Changes to a nanobody against a HicB family antitoxin

The starting design is a nanobody (VHH) that lies across helices and strands of its target, the HicB family antitoxin of Eggerthella sinensis. All structures and outcomes here come from computation, and none from experiment.

Target: MNVGNALRYRGYTALVSYDAEGGYLFGNVAGMRDAIYFEGDNASEIVQSFHAAVDDYLAFCEEKGKNPEKPFKGTFNVRVGAELHERAALKAAERNESLNQFVIEALAAAV

Starting design: DVQLQASGGGSVQAGGSLRLSCVASQNFTFRFFAGWYRQVPGSQRERVALIQGGVTDYAGSVEGRFTISRDNAKNSIYLQMNNLKPEDSAVYYCRAANRDDYWGQGTQVTVSS

Structure prediction before any mutation:
């Protein structure tokens, strides 16, 4: 689901913020570790800057033979502690589900 | 940690030129985003020139007079400033922004009438 301040382009998403000290808009591509930072002075420029930043990243990856990092790969690691881990596993077993399926359902209900 | 070292500032007469340099302590620091900014005390920091997304972008007040460039082999960016005016007087800062935000220490440019 998208909210009103998110940009999307070629499978990448970014949130835009305002730098009050500098008086400009800026953002980073969400959901990945590679640095894709961009700035703009207004709504039109920030969109153009985002598109150019994504295009440049993809061109760099192609030039270097690197597989571009995909945001939101569908997997992530969390550290939940032993007690919550046990409770989740027991609840999943009670429902005749894997722990993974239980977690998926819990996350889906929360978002 | 990445350090940026800015240099090349100084005093010149109106109409003169200066070339600012900024060197980074690590490779690829300026690869995706680099820029020059300036600030007069008590004023909001002004964006002067950027390289981002493979292109350059300039503040209207300096377009045609200033040129940003990048040399990735030297981990450096430059700002060539021509036809300088008194209103260009400021502290100039170089910047690299990636996973972290890096700023140079600043170099003073003073343009006299």
């Amino acid at each position: 689901m998208n909210v009103g301040n998110a940009l999307r382009y070629r499978g990448y998403t970014a949130l835009v913020s305002y730098d009050a000290e500098g008086g400009y808009l800026f953002g980073n591509v969400a959901g990945m570790r590679d640095a894709i930072y961009f700035e703009g002075d207004n709504a039109s420029e920030i969109v153009q800057s985002f598109h150019a930043a994504v295009d440049d990243y993809l061109a760099f990856c192609e030039e270097k033979g690197k597989n571009p990092e995909k945001p939101f790969k569908g997997t992530f690691n969390v550290r939940v502690g032993a007690e919550l881990h046990e409770r989740a596993a027991l609840k999943a077993a009670e429902r005749n589900e894997s722990l993974n399926q239980f977690v998926i359902e819990a996350l889906a209900a929360a978002v | 940690d990445v350090q940026l070292q800015a240099s090349g500032g100084g005093s010149v007469q109106a109409g003169g030129s200066l070339r600012l340099s900024c060197v980074a302590s690590q490779n690829f620091t300026f690869r995706f985003f680099a820029g020059w900014y300036r600030q007069v005390p008590g004023s909001q920091r002004e964006r002067v020139a950027l390289i981002q997304g493979g292109v350059t972008d300039y503040a209207g007040s300096v377009e045609g007079r200033f040129t940003i460039s990048r040399d990735n082999a030297k981990n450096s960016i430059y700002l060539q400033m021509n036809n300088l005016k008194p209103e260009d007087s400021a502290v100039y800062y170089c910047r690299a922004a990636n996973r972290d935000d890096y700023w140079g220490q600043g170099t003073q440019v003073t343009v006299s009438s």

Numbering is sequential along each chain, not by an antibody scheme. The binder's CDR1 rests against target Y37 and F60, CDR2 lies by the helix bearing target E45 and S49, and CDR3 also reaches target Y37. The site is acidic, and binder R31, R47 and R95 all form salt bridges with it. Each round alters the baseline, meaning the best design so far.

Round 1. Q: R95->E replaces a CDR3 arginine that forms a salt bridge with target E39 and hydrogen bonds with target Y24 and Y37. Is it tolerated without loss of predicted affinity? A: No, the loss is large, and the variant has no reliable placement. An acid facing target E39 probably turns attraction into repulsion.

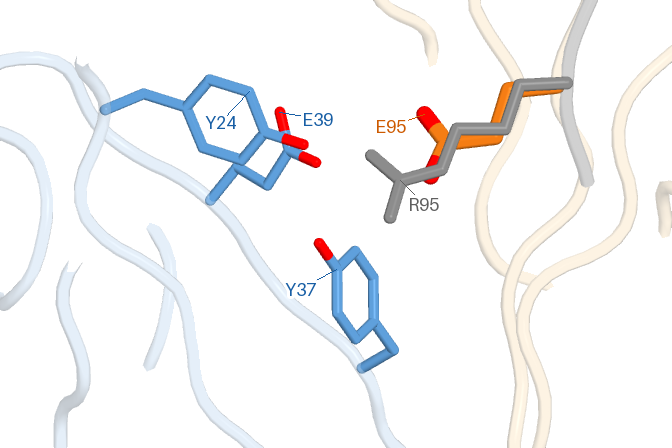
R95->E is laid onto the baseline pose, with the old side chain gray, the new one orange, and target Y24, Y37 and E39 blue. Dashes in these pictures mark polar contacts in a single prediction; only those that persist from model to model count as bonds in the text.

Round 2. Q: R31->W replaces a CDR1 arginine that pairs with target D56 and leans on target F60, while R95->F replaces a partner of target E39. Would dropping this variant mean missing a better binder? A: No, predicted binding declines sharply, with no dependable pose. Neither aromatic side chain can form a salt bridge, which may explain the joint loss.

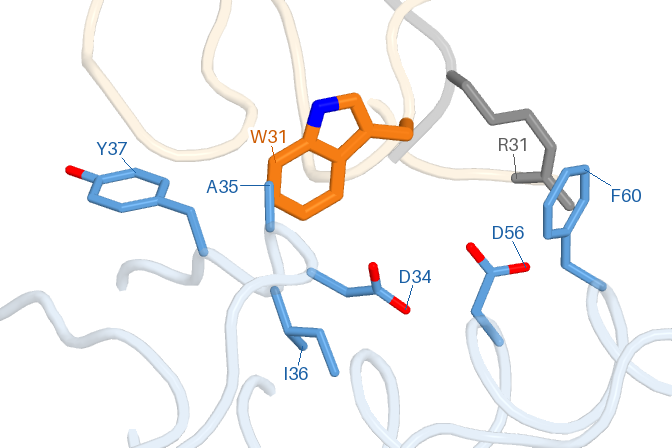
R31->W is laid onto the baseline pose near target Y37, D56 and F60.

Round 3. Q: G54->D adds a side chain where CDR2 grazes target D56. Is predicted binding enhanced? A: No, it is diminished, and the pose is uncertain. The new acid may repel target D56, or the loop may need glycine's flexibility.

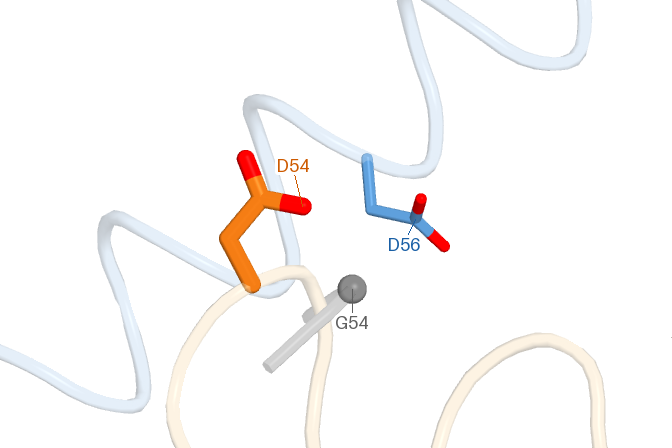
G54->D is shown beside target D56.

Round 4. Q: A34->S alters a CDR1 residue with no lasting target contact, and G54->D again alters the glycine near target D56. Keep or toss? A: Toss; predicted binding worsens and the placement is unclear. The serine does not rescue the aspartate, which remains the likely problem.

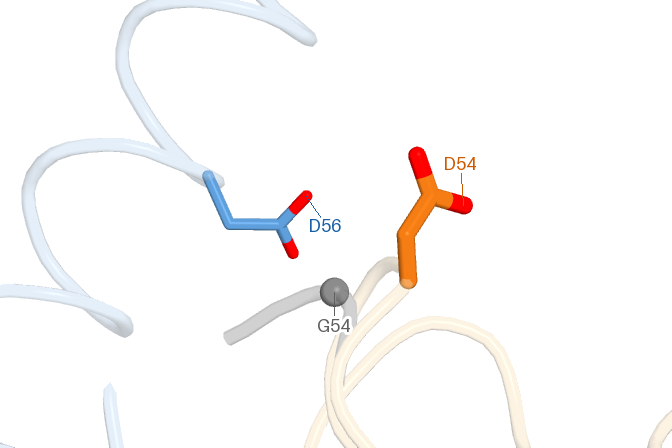
G54->D is laid onto the baseline pose beside target D56.

Round 5. Q: F28->Y alters a CDR1 residue with no stable target contact, and D57->F a CDR2 acid close to target E45. In CDR3, A97->V and R99->G alter residues touching target Y37 and R33, respectively. Is the set tolerated? A: Yes, and predicted affinity even improves, making this the baseline. Binder Y28 hydrogen-bonds to target K64, binder F57 lies against target E45 and S49, and binder R47 gains a salt bridge to target E45. Binder V97 stays on target Y37 and binder G99 skims target A35, while binder F32 leaves target Y57. Relieved repulsion and the new polar contacts plausibly help, but this round cannot divide the credit.

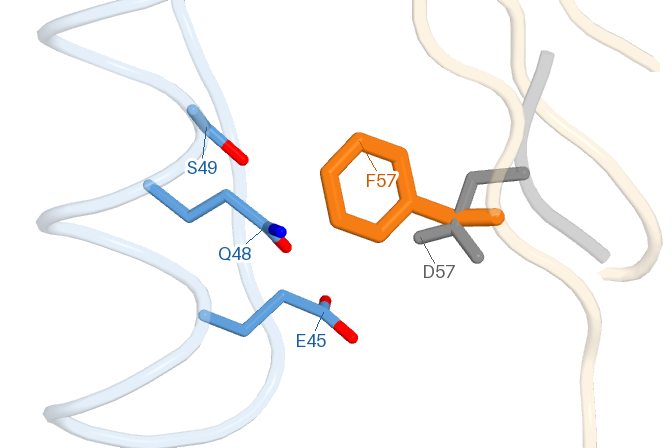
D57->F is shown with target E45, Q48 and S49.

Round 6. Q: V97->A restores alanine where valine rests on target Y37. Would skipping it mean missing a better binder? A: No, predicted binding declines. Alanine still touches that ring, and binder V55 gains contact with target A52. Valine's larger, branched side chain probably covers the ring better.

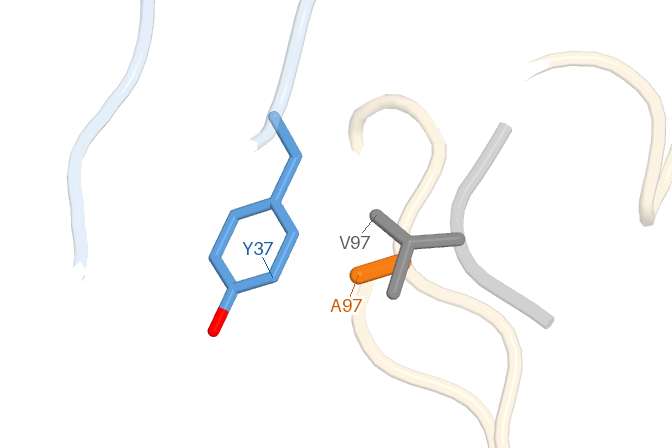
V97->A is shown against target Y37.

Round 7. Q: F30->L alters a CDR1 residue that makes no consistent target contact. Is predicted binding enhanced? A: Yes, and this becomes the baseline. Leucine also stays off the target, but binder Q52 trades hydrogen bonds with target S49 and the E39 backbone for contact with target A52 and A53. Binder V55 meets target A52 too. The benefit seems indirect, perhaps through a shift in how the loops sit.

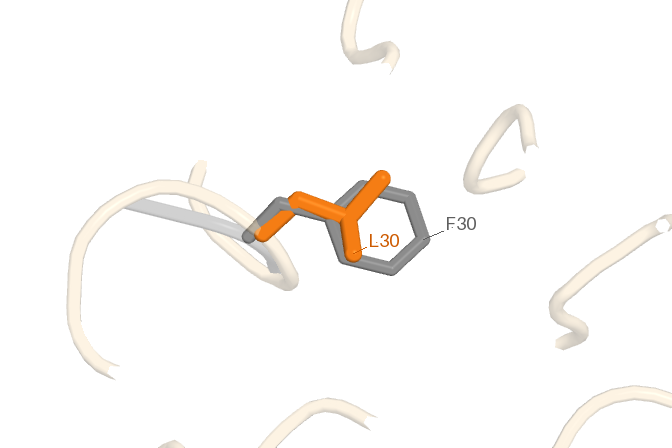
F30->L is shown with no target residue near enough to draw.

Round 8. Q: R31->W and F33->Y alter CDR1 residues touching target D56 and F60, and target Y37 and E39, respectively. In CDR2, Q52->I alters the contact with target A52 and A53, and F57->Q that with target E45, Q48 and S49. Keep or toss? A: Toss; predicted binding is far worse, with no trustworthy pose. Losing the salt bridge to target D56 is one plausible cause among several.

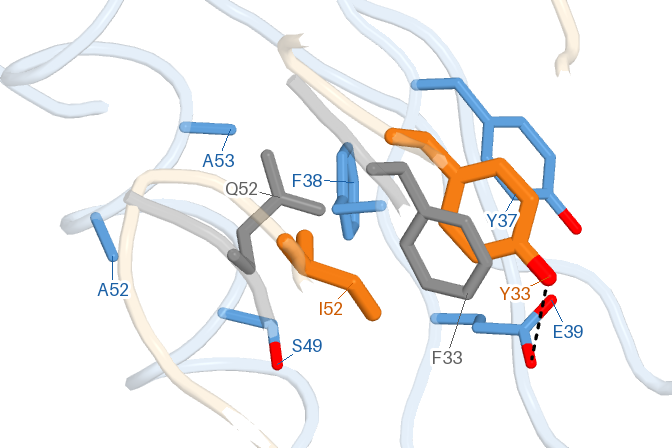
Q52->I and F33->Y are shown with target Y37, E39, A52 and A53.

Round 9. Q: F33->Y adds a hydroxyl to the ring lying on target Y37 and E39, and Q52->T shortens the residue against target A52 and A53. Is the pair tolerated? A: Yes, predicted affinity improves, and both changes enter the baseline. Binder Y33 keeps its contacts and adds a hydrogen bond to target E39. Binder T52 still meets both alanines, though binder F57 leaves target S49. The added bond and a compact residue against the helix may both contribute.

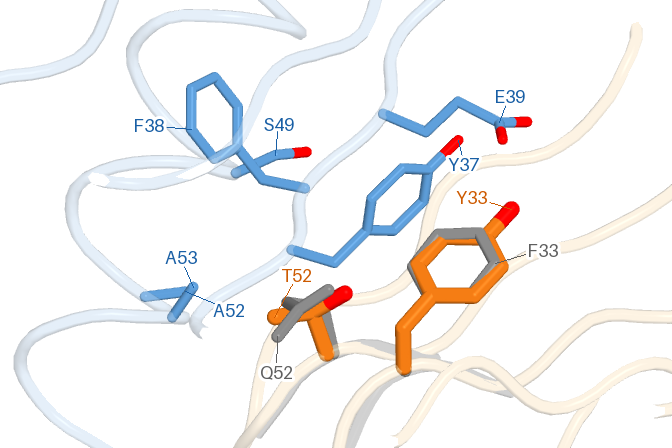
Q52->T and F33->Y are shown with target Y37, E39, A52 and A53.

Round 10. Q: F32->E replaces a CDR1 ring resting on target F60, and G99->Y enlarges a residue just brushing target A35. Would leaving them out mean missing a better binder? A: No, predicted binding falls steeply and no clear pose emerges. A charge probably suits this hydrophobic contact poorly, and the tyrosine may crowd CDR3.

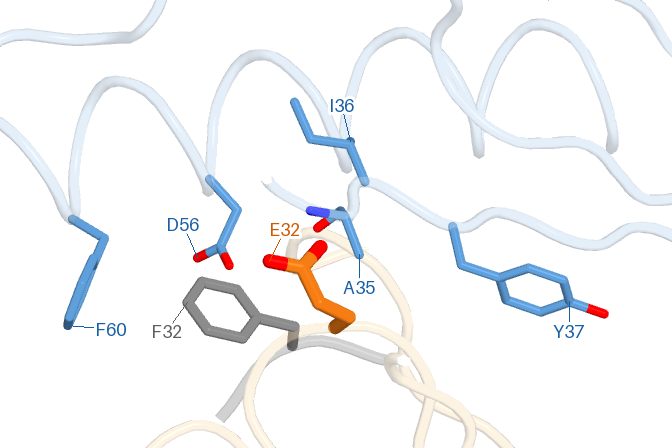
F32->E is shown near target A35, Y37, D56 and F60.

Round 11. Q: Y28->L and F32->Y alter neighbours of target F60, the former also bonded to target K64. V55->G removes a side chain on target A52, and R95->K alters a partner of target E39. Is predicted binding enhanced? A: No, it is greatly diminished, without a reliable placement. Lost packing and the missing hydroxyl at binder position 28 could contribute, but no change is isolated.

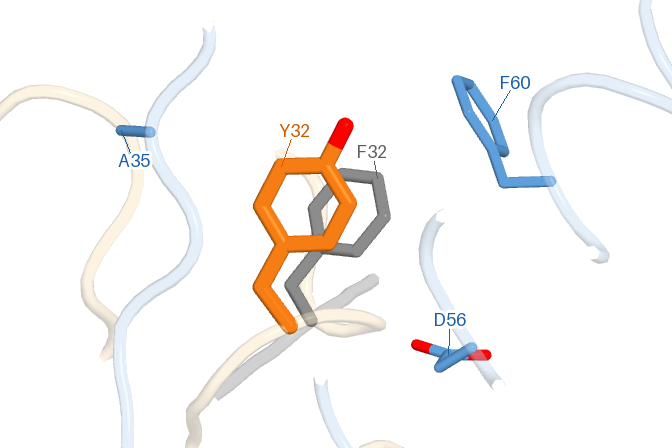
F32->Y is laid onto the baseline pose near target A35, D56 and F60.

Round 12. Q: Y28->Q, R31->Y and F32->M replace the residues around target F60, which also supply the bonds to target K64 and D56. L50->Y enlarges a CDR2 residue touching target E39. Keep or toss? A: Toss; predicted binding worsens greatly. Binder Q28 and Y31 still touch target F60 but lack those bonds, and binder M32 shifts to target Y57. Binder Y50 hydrogen-bonds to target E45 and the E39 backbone, while binder T52 loses target A52 and A53. The new bonds apparently cannot repay the losses.

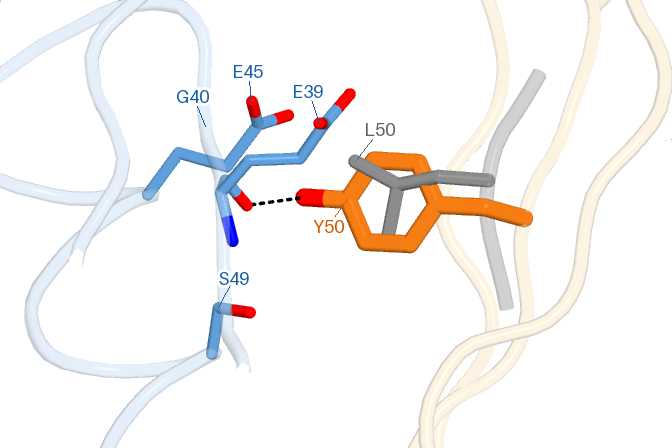
L50->Y is shown with target E39, G40, E45 and S49.

Round 13. Q: F32->G removes a ring lying against target F60. Is it tolerated without loss of predicted affinity? A: No, the predicted affinity drops. Glycine only grazes target D56, which binder R31 now presses against, and binder Y28 loses both target F60 and K64. The phenylalanine may therefore help position the rest of CDR1.

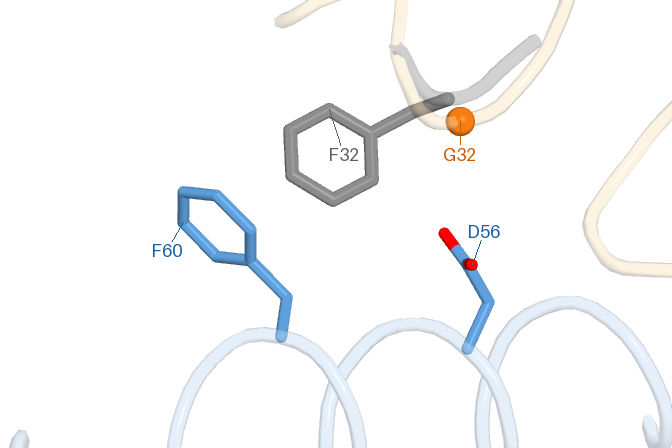
F32->G is shown with target D56 and F60.

Round 14. Q: Y28->F, R31->N and Y33->H replace the polar partners of target K64, D56 and E39, respectively. F57->W enlarges the ring on target E45 and Q48. Would dropping the set mean missing a better binder? A: No, predicted binding is far weaker and the pose is unresolved. Disturbing several polar contacts at once is a likely reason.

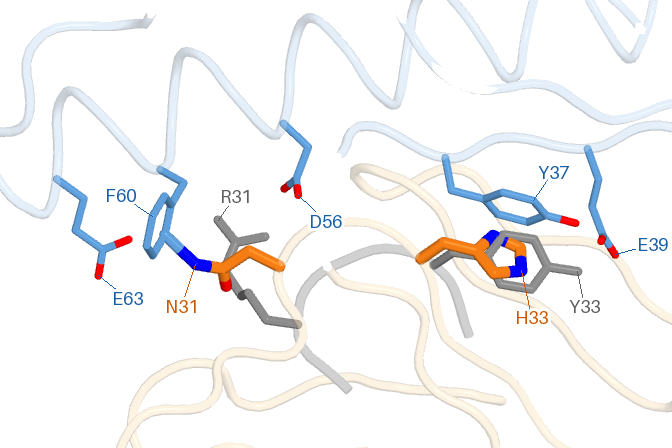
Y33->H and R31->N are shown with target Y37, E39, D56, F60 and E63.

Round 15. Q: F32->I makes a contact with target F60 aliphatic, and G99->N adds a side chain close to target A35. Is predicted binding enhanced? A: No, it is much diminished, with no dependable pose. Isoleucine may fit poorly where a flat ring sits, or binder position 99 may have little room. As in round 10, the two effects cannot be separated.

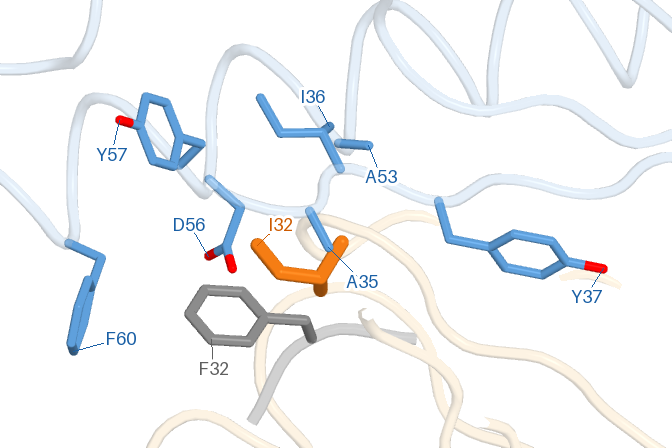
F32->I is shown near target I36, Y37, Y57 and F60.

Round 16. Q: Y28->K replaces the tyrosine that lies on target F60 and K64 and hydrogen-bonds to the latter. Keep or toss? A: Toss; predicted binding worsens sharply and the placement is doubtful. Lysine gives up the ring and probably repels target K64.

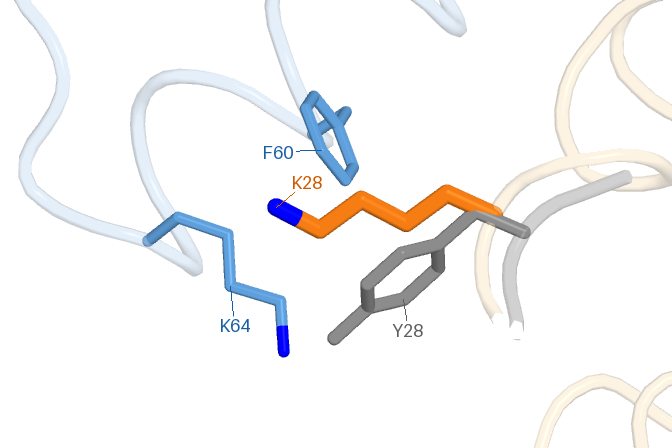
Y28->K is shown with target F60 and K64.

Round 17. Q: Y28->F keeps the ring that meets target F60 and K64 but removes its hydroxyl. Is it tolerated? A: No, much predicted affinity is lost, and no firm pose emerges. This suggests that the hydrogen bond to target K64 matters, and that charge need not be the whole story in round 16. Context counts too, since the starting design docks with phenylalanine here.

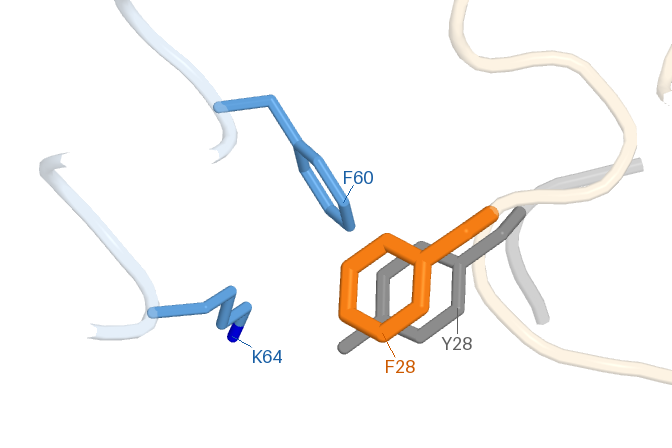
Y28->F is shown with target F60 and K64.

Round 18. Q: Y28->R, G53->K and F57->K put positive charges at positions touching target K64, grazing target D56 and resting on target E45, respectively. V97->F enlarges the residue on target Y37. Would omitting the set mean missing a better binder? A: No, predicted binding declines steeply, with no clear placement. Any attraction to the target's acids may be outweighed by the lost tyrosine or by crowding.

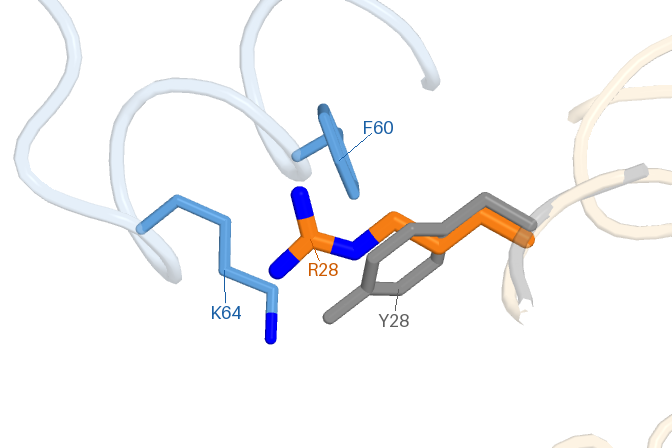
Y28->R is laid onto the baseline pose beside target F60 and K64.

Round 19. Q: R31->K keeps the charge of the residue that pairs with target D56 and lies along target F60. Is predicted binding enhanced? A: No, it is greatly diminished, and the pose is unreliable. Charge alone seems insufficient; arginine's reach and flat guanidinium group probably let it serve both partners.

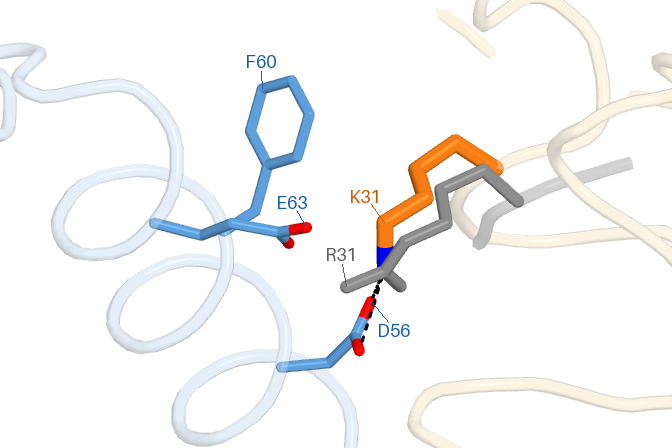
R31->K is shown with target D56, F60 and E63.

The best design overall is the baseline from round 9, carrying F28->Y, F30->L, F33->Y, Q52->T, D57->F, A97->V and R99->G. It is predicted to bind far better than the start, and its interface is modelled with confidence.

Final design: DVQLQASGGGSVQAGGSLRLSCVASQNYTLRFYAGWYRQVPGSQRERVALITGGVTFYAGSVEGRFTISRDNAKNSIYLQMNNLKPEDSAVYYCRAVNGDDYWGQGTQVTVSS

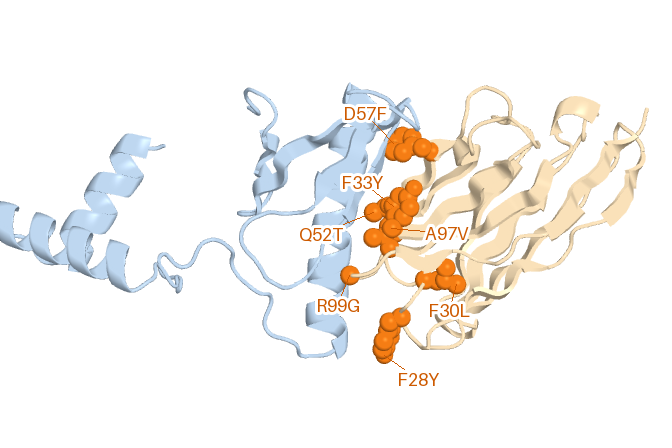
The final complex shows the target in pale blue and the binder in pale orange, with side chains that differ from the start as orange spheres.

Around target D56, F60 and K64, the predictions favor a CDR1 with tyrosine at 28, arginine at 31 and phenylalanine at 32, each supported by single changes. Target E39 is surrounded by salt bridges from binder R47 and R95, hydrogen bonds from binder Y33 and Y37, and packing from binder L50. Against target Y37, valine is favored over alanine at binder position 97. Binder T52, V55 and F57 cover the helix from target E45 to A53, though their separate contributions are untested, and binder L30 appears to help indirectly.

The predictions disfavor acids at binder positions 54 and 95, next to the target's own acids, and the loss of the ring at binder position 32. They also disfavor even conservative changes at binder Y28 and R31, where this target appears to need the tyrosine's hydroxyl and the arginine's shape as well as its charge.